# Shaping a minibinder for a Methanophagales nucleotidyltransferase

Our target is a putative nucleotidyltransferase, or possibly one domain of it, from unclassified Methanophagales. The site spans strands and loops bearing acidic residues, along with helices that offer aromatic and basic side chains.

Target sequence: MNTEREVIAKLKSILEEIGVVYTNILLFGSRTGTDFEEESDWDFLIVVKGNLDLKEKRELWHKIYRRFHDYFPFVSVDIILKDEQSFEEEKNVANTISNEVYLEGIKV

We begin with this helical, 67-residue minibinder: MAADEIDAIGELLDDQAHRLSEAEIERLSREFASAVARLAREDPEEFPLQRSRFRRLSRFFRRALSQ

Co-folded model of the target and the binder:
């Protein structure tokens, strides 16, 4: 199975290849603990620079998702894109994904 | 396609869940459940690749709609 280091390195490589400029990638969900299984899900929130409308985010999300599965064809992944401004505004707002990831996520 | 509907719902929730009414969230919960069931039938190879996303959104719906 793939190590955390290998998956993170490939995700960063994919983002660079596509041309995504990001300030942070945060790992969240089951892999932030110590007792996760090797087949545990991968959950990433990517804080991107710039302002992306919904269409641009959807297109970027699909590029990242497809490329990820080109390298890891059987690995479940959840990818969330947030622009930097949205993340900063929402990280302290209850019931947002940014707040959840801000509280439990690990910067990678 | 079921995958497109799931993507649209996921995007909306990731961006704007805190701005949606309870009625809108309830409707999206039903649409999401229906789309996921259809994806499992229409594309069983894709279904497991989104397991993490499905678990996260299902947890969100349970929390948002429980009283």
């Amino acid at each position: 199975m793939n190590t955390e280091r290998e998956v993170i390195a490939k995700l960063k490589s994919i983002l660079e290849e596509i041309g995504v400029v990001y300030t942070n990638i945060l790992l969240f969900g089951s892999r932030t603990g110590t007792d996760f299984e090797e087949e545990s899900d991968w959950d990433f929130l990517i804080v991107v620079k710039g302002n992306l409308d919904l269409k641009e985010k959807r297109e970027l999300w699909h590029k990242i998702y497809r490329r990820f599965h080109d390298y890891f064809p059987f690995v479940s992944v959840d990818i969330i894109l947030k622009d930097e401004q949205s993340f900063e505004e929402e990280k302290n707002v209850a019931n947002t994904i940014s707040n959840e990831v801000y509280l439990e996520g690990i910067k990678v | 396609m079921a995958a497109d509907e799931i993507d649209a719902i996921g995007e909306l929730l990731d961006d704007q869940a805190h701005r949606l009414s309870e009625a809108e969230i309830e409707r999206l919960s039903r649409e999401f459940a229906s789309a996921v069931a259809r994806l499992a039938r229409e594309d069983p190879e894709e279904f497991p690749l989104q397991r993490s996303r499905f678990r996260r959104l299902s947890r969100f719906f349970r929390r948002a709609l429980s009283q």

Every structure and binding effect here is computed, and nothing has been measured. Each design makes swaps in the best binder so far, which we call the incumbent.

## 1. Positions 7 and 50

We put glutamine in place of Asp7 and arginine in place of Gln50. Asp7 hydrogen-bonds to target His62, while Gln50 rests against target Tyr65.

The pair is predicted to improve binding and is carried forward. Gln7 now lies against target Trp61, and Arg50 stays on Tyr65. Binder Arg53 gains a salt bridge to target Asp78 and a hydrogen bond to the backbone of target Ile79. Longer side chains may suit these aromatic rings, but we cannot credit either swap alone.

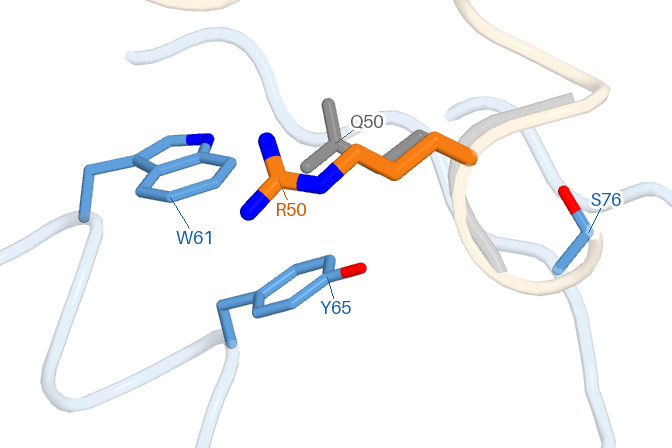
Arginine (new, orange) in place of Gln50 (old, gray), with target Trp61, Tyr65 and Ser76 in blue. Only one of the repeated predictions is pictured each time, with dashes for its possible hydrogen bonds; the text goes by what most predictions agree on, which may be fewer bonds.

## 2. Positions 11 and 50

Now take aspartate in place of Glu11 and glycine in place of Arg50. Glu11 forms a salt bridge with target Arg58, and Arg50 leans on target Tyr65.

This design ranks far lower. Both shorter residues only graze the target. Lost reach is a likely cause, and glycine may also loosen the helix.

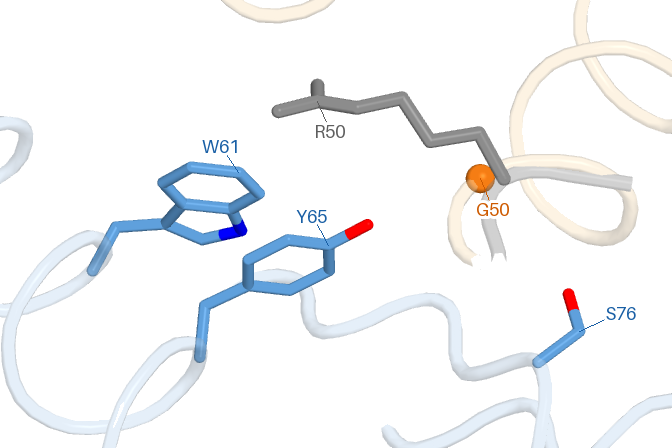
Glycine in place of Arg50, with target Trp61, Tyr65 and Ser76.

## 3. Positions 11 and 52

Here we have methionine in place of Glu11, the partner of target Arg58, and alanine in place of Ser52. The serine touches target Asp41 and hydrogen-bonds to target Asp43 and, through its backbone, Ser76.

The design ranks higher and becomes the incumbent. Met11 lies across target Lys57, Arg58 and Trp61. Ala52 gives up the Asp43 bond but adds packing against target Val77 and Asp78, while binder Arg50 gains a hydrogen bond to target Tyr65. Better packing at either position may outweigh the lost polar contacts.

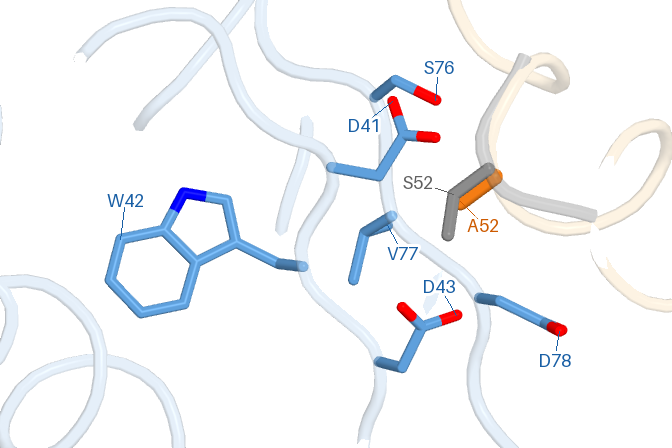
Alanine in place of Ser52, with target Asp41, Asp43, Ser76, Val77 and Asp78.

## 4. Positions 49 and 59

Consider isoleucine in place of Leu49 and tyrosine in place of Arg59. Leu49 touches target His69 and Phe74, and its backbone bonds to target Ser76 and Val77. Arg59 pairs with target Glu100.

Predicted binding hardly changes, so the incumbent stays. Ile49 keeps only His69 and Ser76, and Tyr59 finds no lasting partner. The contacts do not explain why these losses cost so little.

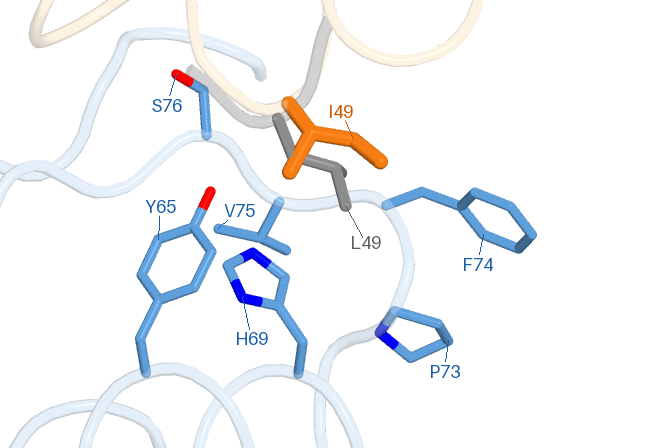
Isoleucine in place of Leu49, with target His69, Phe74 and Ser76.

## 5. Positions 11 and 49

Next come glutamate in place of Met11 and arginine in place of Leu49. The methionine covers target Lys57, Arg58 and Trp61; the leucine meets target His69 and Phe74.

These swaps are predicted to improve binding, and we keep both. Glu11 recovers its salt bridge to Arg58. Arg49 leaves Phe74, retains His69 and the backbone bonds, and adds a hydrogen bond to the backbone of target Pro73. Arginine's ability to pack with its stem and bond with its tip plausibly helps, though the restored bridge may contribute too.

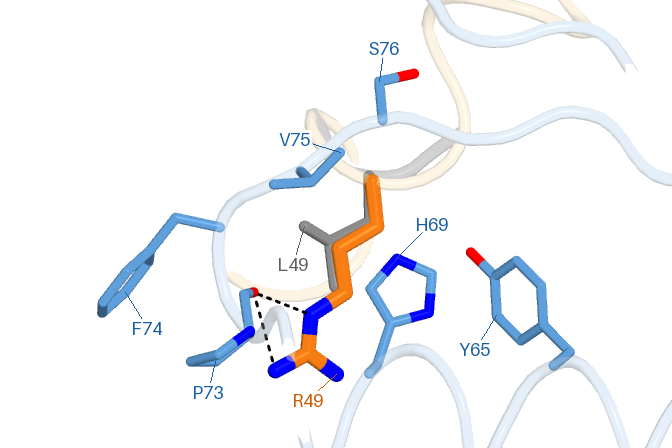
Arginine in place of Leu49, with target His69, Pro73, Phe74 and Ser76.

## 6. Positions 7 and 63

We try phenylalanine in place of Gln7, which sits on target Trp61, and asparagine in place of Arg63, which just brushes target Glu100.

The result ranks lower. Phe7 contacts target Arg58 and Trp61, while Asn63 has no stable contact. Binder Glu11 switches from target Arg58 to Lys57, and packing on target Ile80 by binder Asp14 is lost. The bulky ring may shift the first helix.

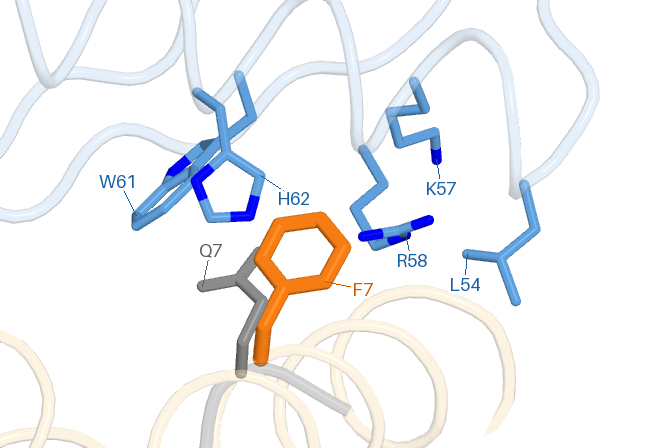
Phenylalanine in place of Gln7, with target Lys57, Arg58 and Trp61.

## 7. Positions 14 and 45

This design has asparagine in place of Asp14 and leucine in place of Glu45. Asp14 touches target Ile80 and bonds through its backbone to target Lys82. Glu45, in a binder loop, has no regular target partner.

It ranks about level and is not kept. Asn14 preserves those contacts, and Leu45 stays unengaged, suggesting that position 14 does not need its charge.

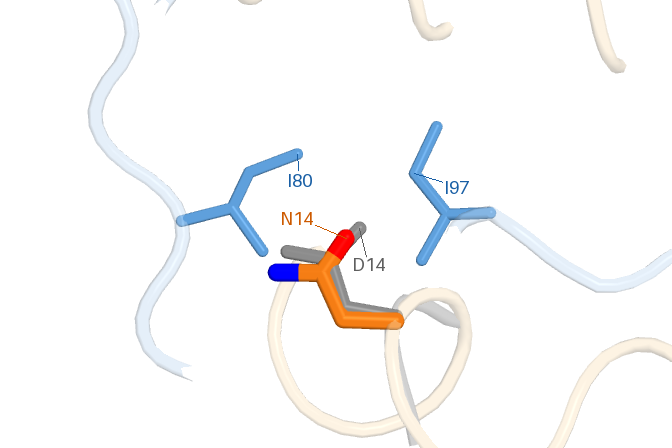
Asparagine in place of Asp14, with target Ile80 and Ile97.

## 8. Positions 52 and 62

Now we put proline in place of Ala52 and alanine in place of Arg62. Ala52 nestles among target Asp41, Val77 and Asp78, its backbone bonded to target Ser76. Binder Arg62 makes no lasting target contact.

This is predicted to impair binding severely, and no reliable bound arrangement emerges. Proline is the likelier culprit, since it lacks a backbone amide hydrogen and can distort a helix.

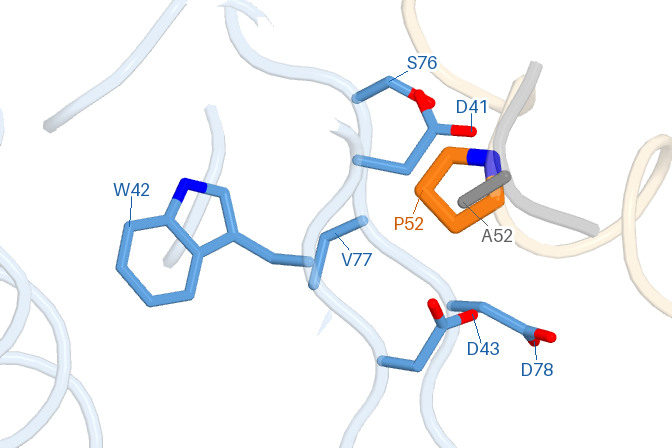
Proline in place of Ala52, overlaid on the incumbent's pose, with target Asp41, Ser76, Val77 and Asp78.

## 9. Positions 53 and 55

Take glutamine in place of Arg53 and lysine in place of Arg55. Arg53 forms a salt bridge with target Asp78 and bonds to the backbone of target Ile79; Arg55 pairs with target Asp41.

The ranking barely moves, and the incumbent stands. Gln53 keeps only packing against Asp78, Lys55 maintains the Asp41 bridge, and binder Arg50 gains a hydrogen bond to target Tyr65. Either positive side chain seems adequate at 55.

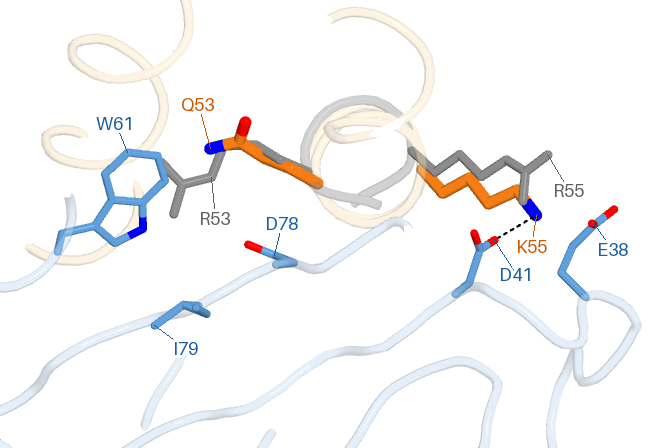
Glutamine in place of Arg53 and lysine in place of Arg55, with target Asp41, Asp78 and Ile79.

## 10. Positions 25 and 53

Here leucine in place of Ile25 accompanies glutamine in place of Arg53. Ile25, on the second helix, has no persistent target contact, whereas Arg53 engages target Asp78 and Ile79.

Predicted binding is essentially unchanged, and neither swap is kept. Leu25 remains unengaged, Gln53 rests on Asp78, and binder Pro48 and Arg50 gain hydrogen bonds to target Ser76 and Tyr65, respectively. The salt bridge from 53 appears dispensable, perhaps because neighbors compensate.

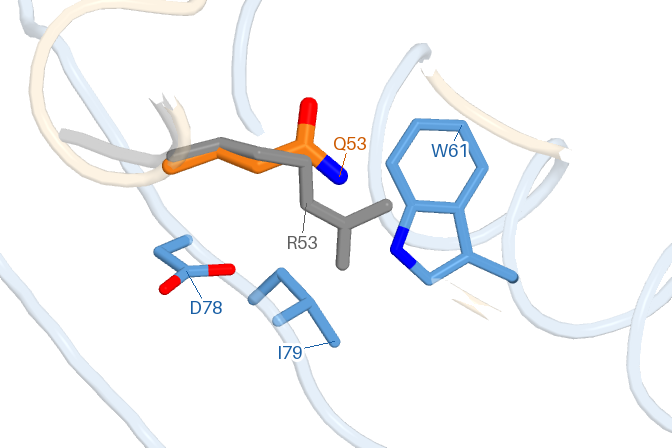
Glutamine in place of Arg53, with target Trp61, Asp78 and Ile79.

## 11. Positions 13 and 48

We turn to valine in place of Leu13, which has no consistent target partner, and histidine in place of Pro48, which skims target Ser76.

This design ranks alongside the incumbent without replacing it. Val13 adds no contact, but His48 hydrogen-bonds to the backbone of target Phe74 and, through its own backbone, to Ser76. Losses elsewhere, including binder Asp14 leaving target Ile80, may cancel the gain.

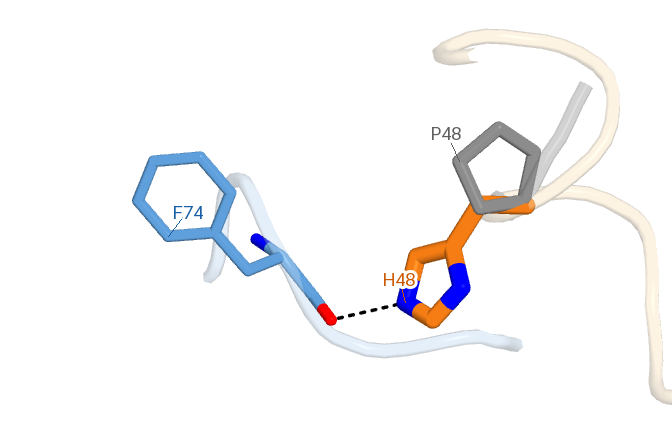
Histidine in place of Pro48, with target Phe74.

## 12. Positions 49 and 53

Consider leucine in place of Arg49 and alanine in place of Arg53. The first arginine reaches target His69 and Pro73, the second target Asp78 and Ile79.

Together they are predicted to impair binding. Leu49 trades the Pro73 bond for packing on target Phe74, and Ala53 merely touches Asp78. Since glutamine at 53 sheds the same polar contacts harmlessly, suspicion falls on leucine, although alanine's smaller size could matter.

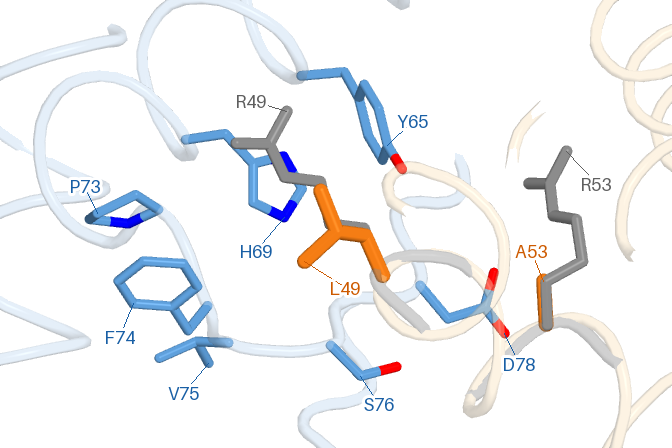
Leucine in place of Arg49 and alanine in place of Arg53, with target His69, Pro73, Phe74 and Asp78.

## 13. Positions 49 and 55

Next we have glutamate in place of Arg49, which bonds to the backbone of target Pro73, and lysine in place of Arg55, the partner of target Asp41.

The design ranks far lower and cannot be placed on the target with confidence. Lysine is tolerated in design 9, which points to glutamate. Its side chain cannot donate that hydrogen bond, and its charge may be unwelcome near the target's acidic patch.

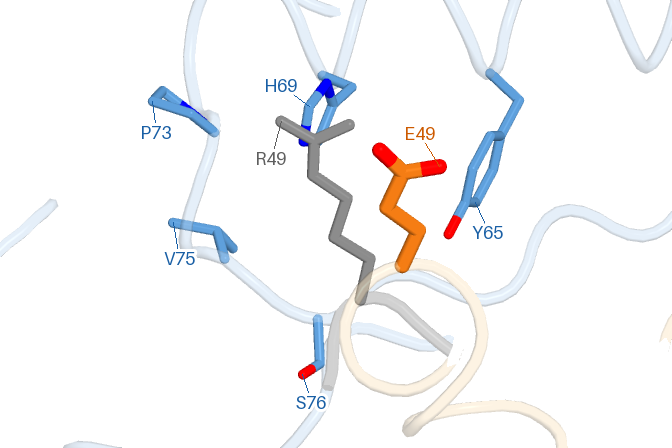
Glutamate in place of Arg49, with target His69, Pro73 and Ser76.

## 14. Positions 14 and 55

Now try leucine in place of Asp14 and alanine in place of Arg55. Asp14 contacts target Ile80 and Lys82, while Arg55 bridges to target Asp41.

The swaps are predicted to impair binding greatly, leaving no trustworthy pose to inspect. Earlier tolerated swaps keep 14 polar and 55 positive, so losing either property could be responsible.

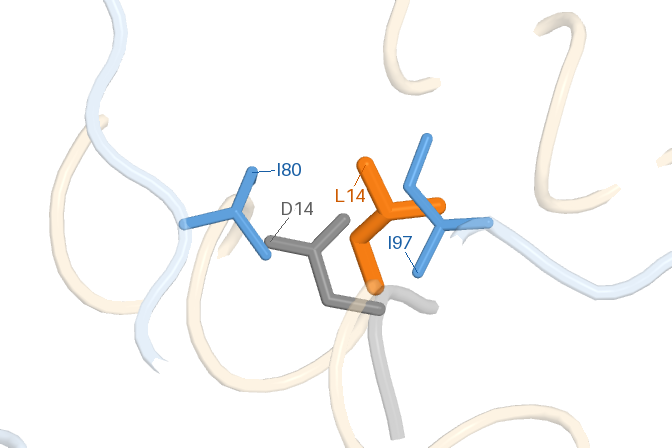
Leucine in place of Asp14, with target Ile80 and Ile97.

## 15. Positions 17 and 49

This design carries glycine in place of Ala17, which lacks a stable target contact, and leucine in place of Arg49, whose side chain meets target His69 and Pro73.

It ranks lower. Gly17 stays unengaged, and Leu49 again exchanges Pro73 for target Phe74. The echo of design 12 supports arginine at 49, though glycine may also weaken the first helix.

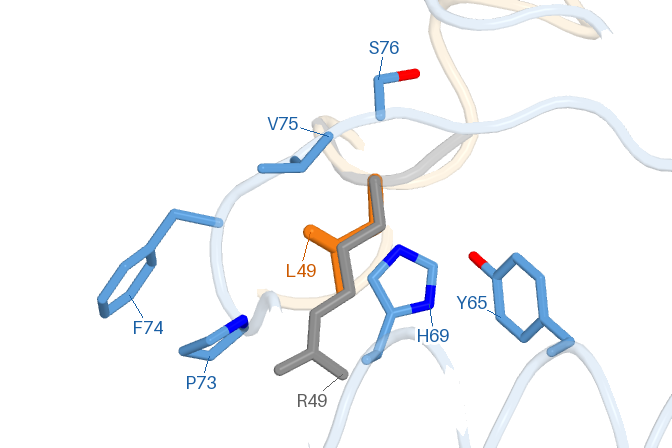
Leucine in place of Arg49, with target His69, Pro73 and Phe74.

## 16. Positions 7 and 18

We put arginine in place of Gln7 and serine in place of His18. Gln7 rests on target Trp61, and His18 on target Asn95 and Thr96.

This pair ranks much lower. Arg7 still touches Trp61 but brings positive charge close to target Arg58, while Ser18 scarcely reaches Asn95. Repulsion, lost packing or both could explain the drop.

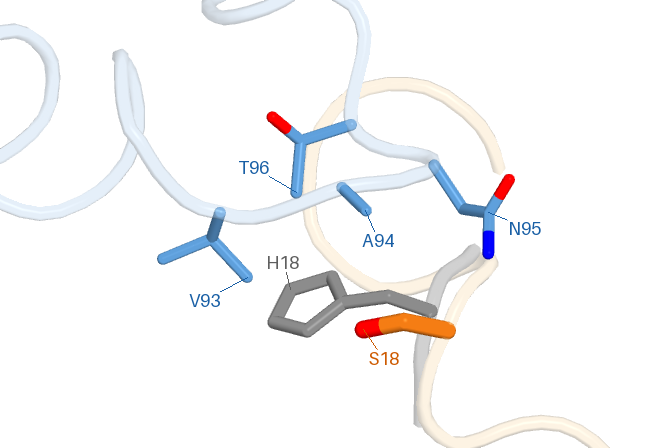
Serine in place of His18, with target Val93, Ala94, Asn95 and Thr96.

## What this target wants

The overall best is design 5, which ranks far higher than the start and has a confidently predicted interface. It carries glutamine in place of Asp7, arginine in place of both Leu49 and Gln50, and alanine in place of Ser52.

Its sequence: MAADEIQAIGELLDDQAHRLSEAEIERLSREFASAVARLAREDPEEFPRRRARFRRLSRFFRRALSQ

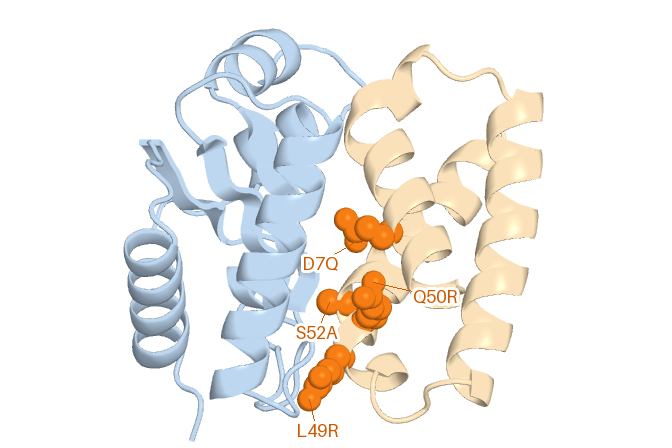
The final complex, with the target pale blue, the binder pale orange and side chains that differ from the start as orange spheres.

The binder's third helix carries much of the interface. The predictions favor arginine at 49 for target His69 and Pro73, a long side chain at 50 for target Tyr65, and compact alanine at 52. They also appear to favor a positive charge at 55 for target Asp41, while 53 accepts glutamine. Binder Arg51 and Arg56 pair with target Asp41 and Asp78, respectively, but are never varied.

On the first helix, the favored pattern is neutral glutamine at 7 against target Trp61, glutamate at 11 reaching target Arg58, aspartate or asparagine at 14, and histidine at 18 against target Asn95 and Thr96.

Because the swaps come in pairs, each warning is an inference. The predictions argue against glutamate or leucine at 49, glycine at 50, proline at 52, and phenylalanine or arginine at 7. They likewise disfavor leucine at 14 and short side chains that lose their reach at 11, 18 or 55.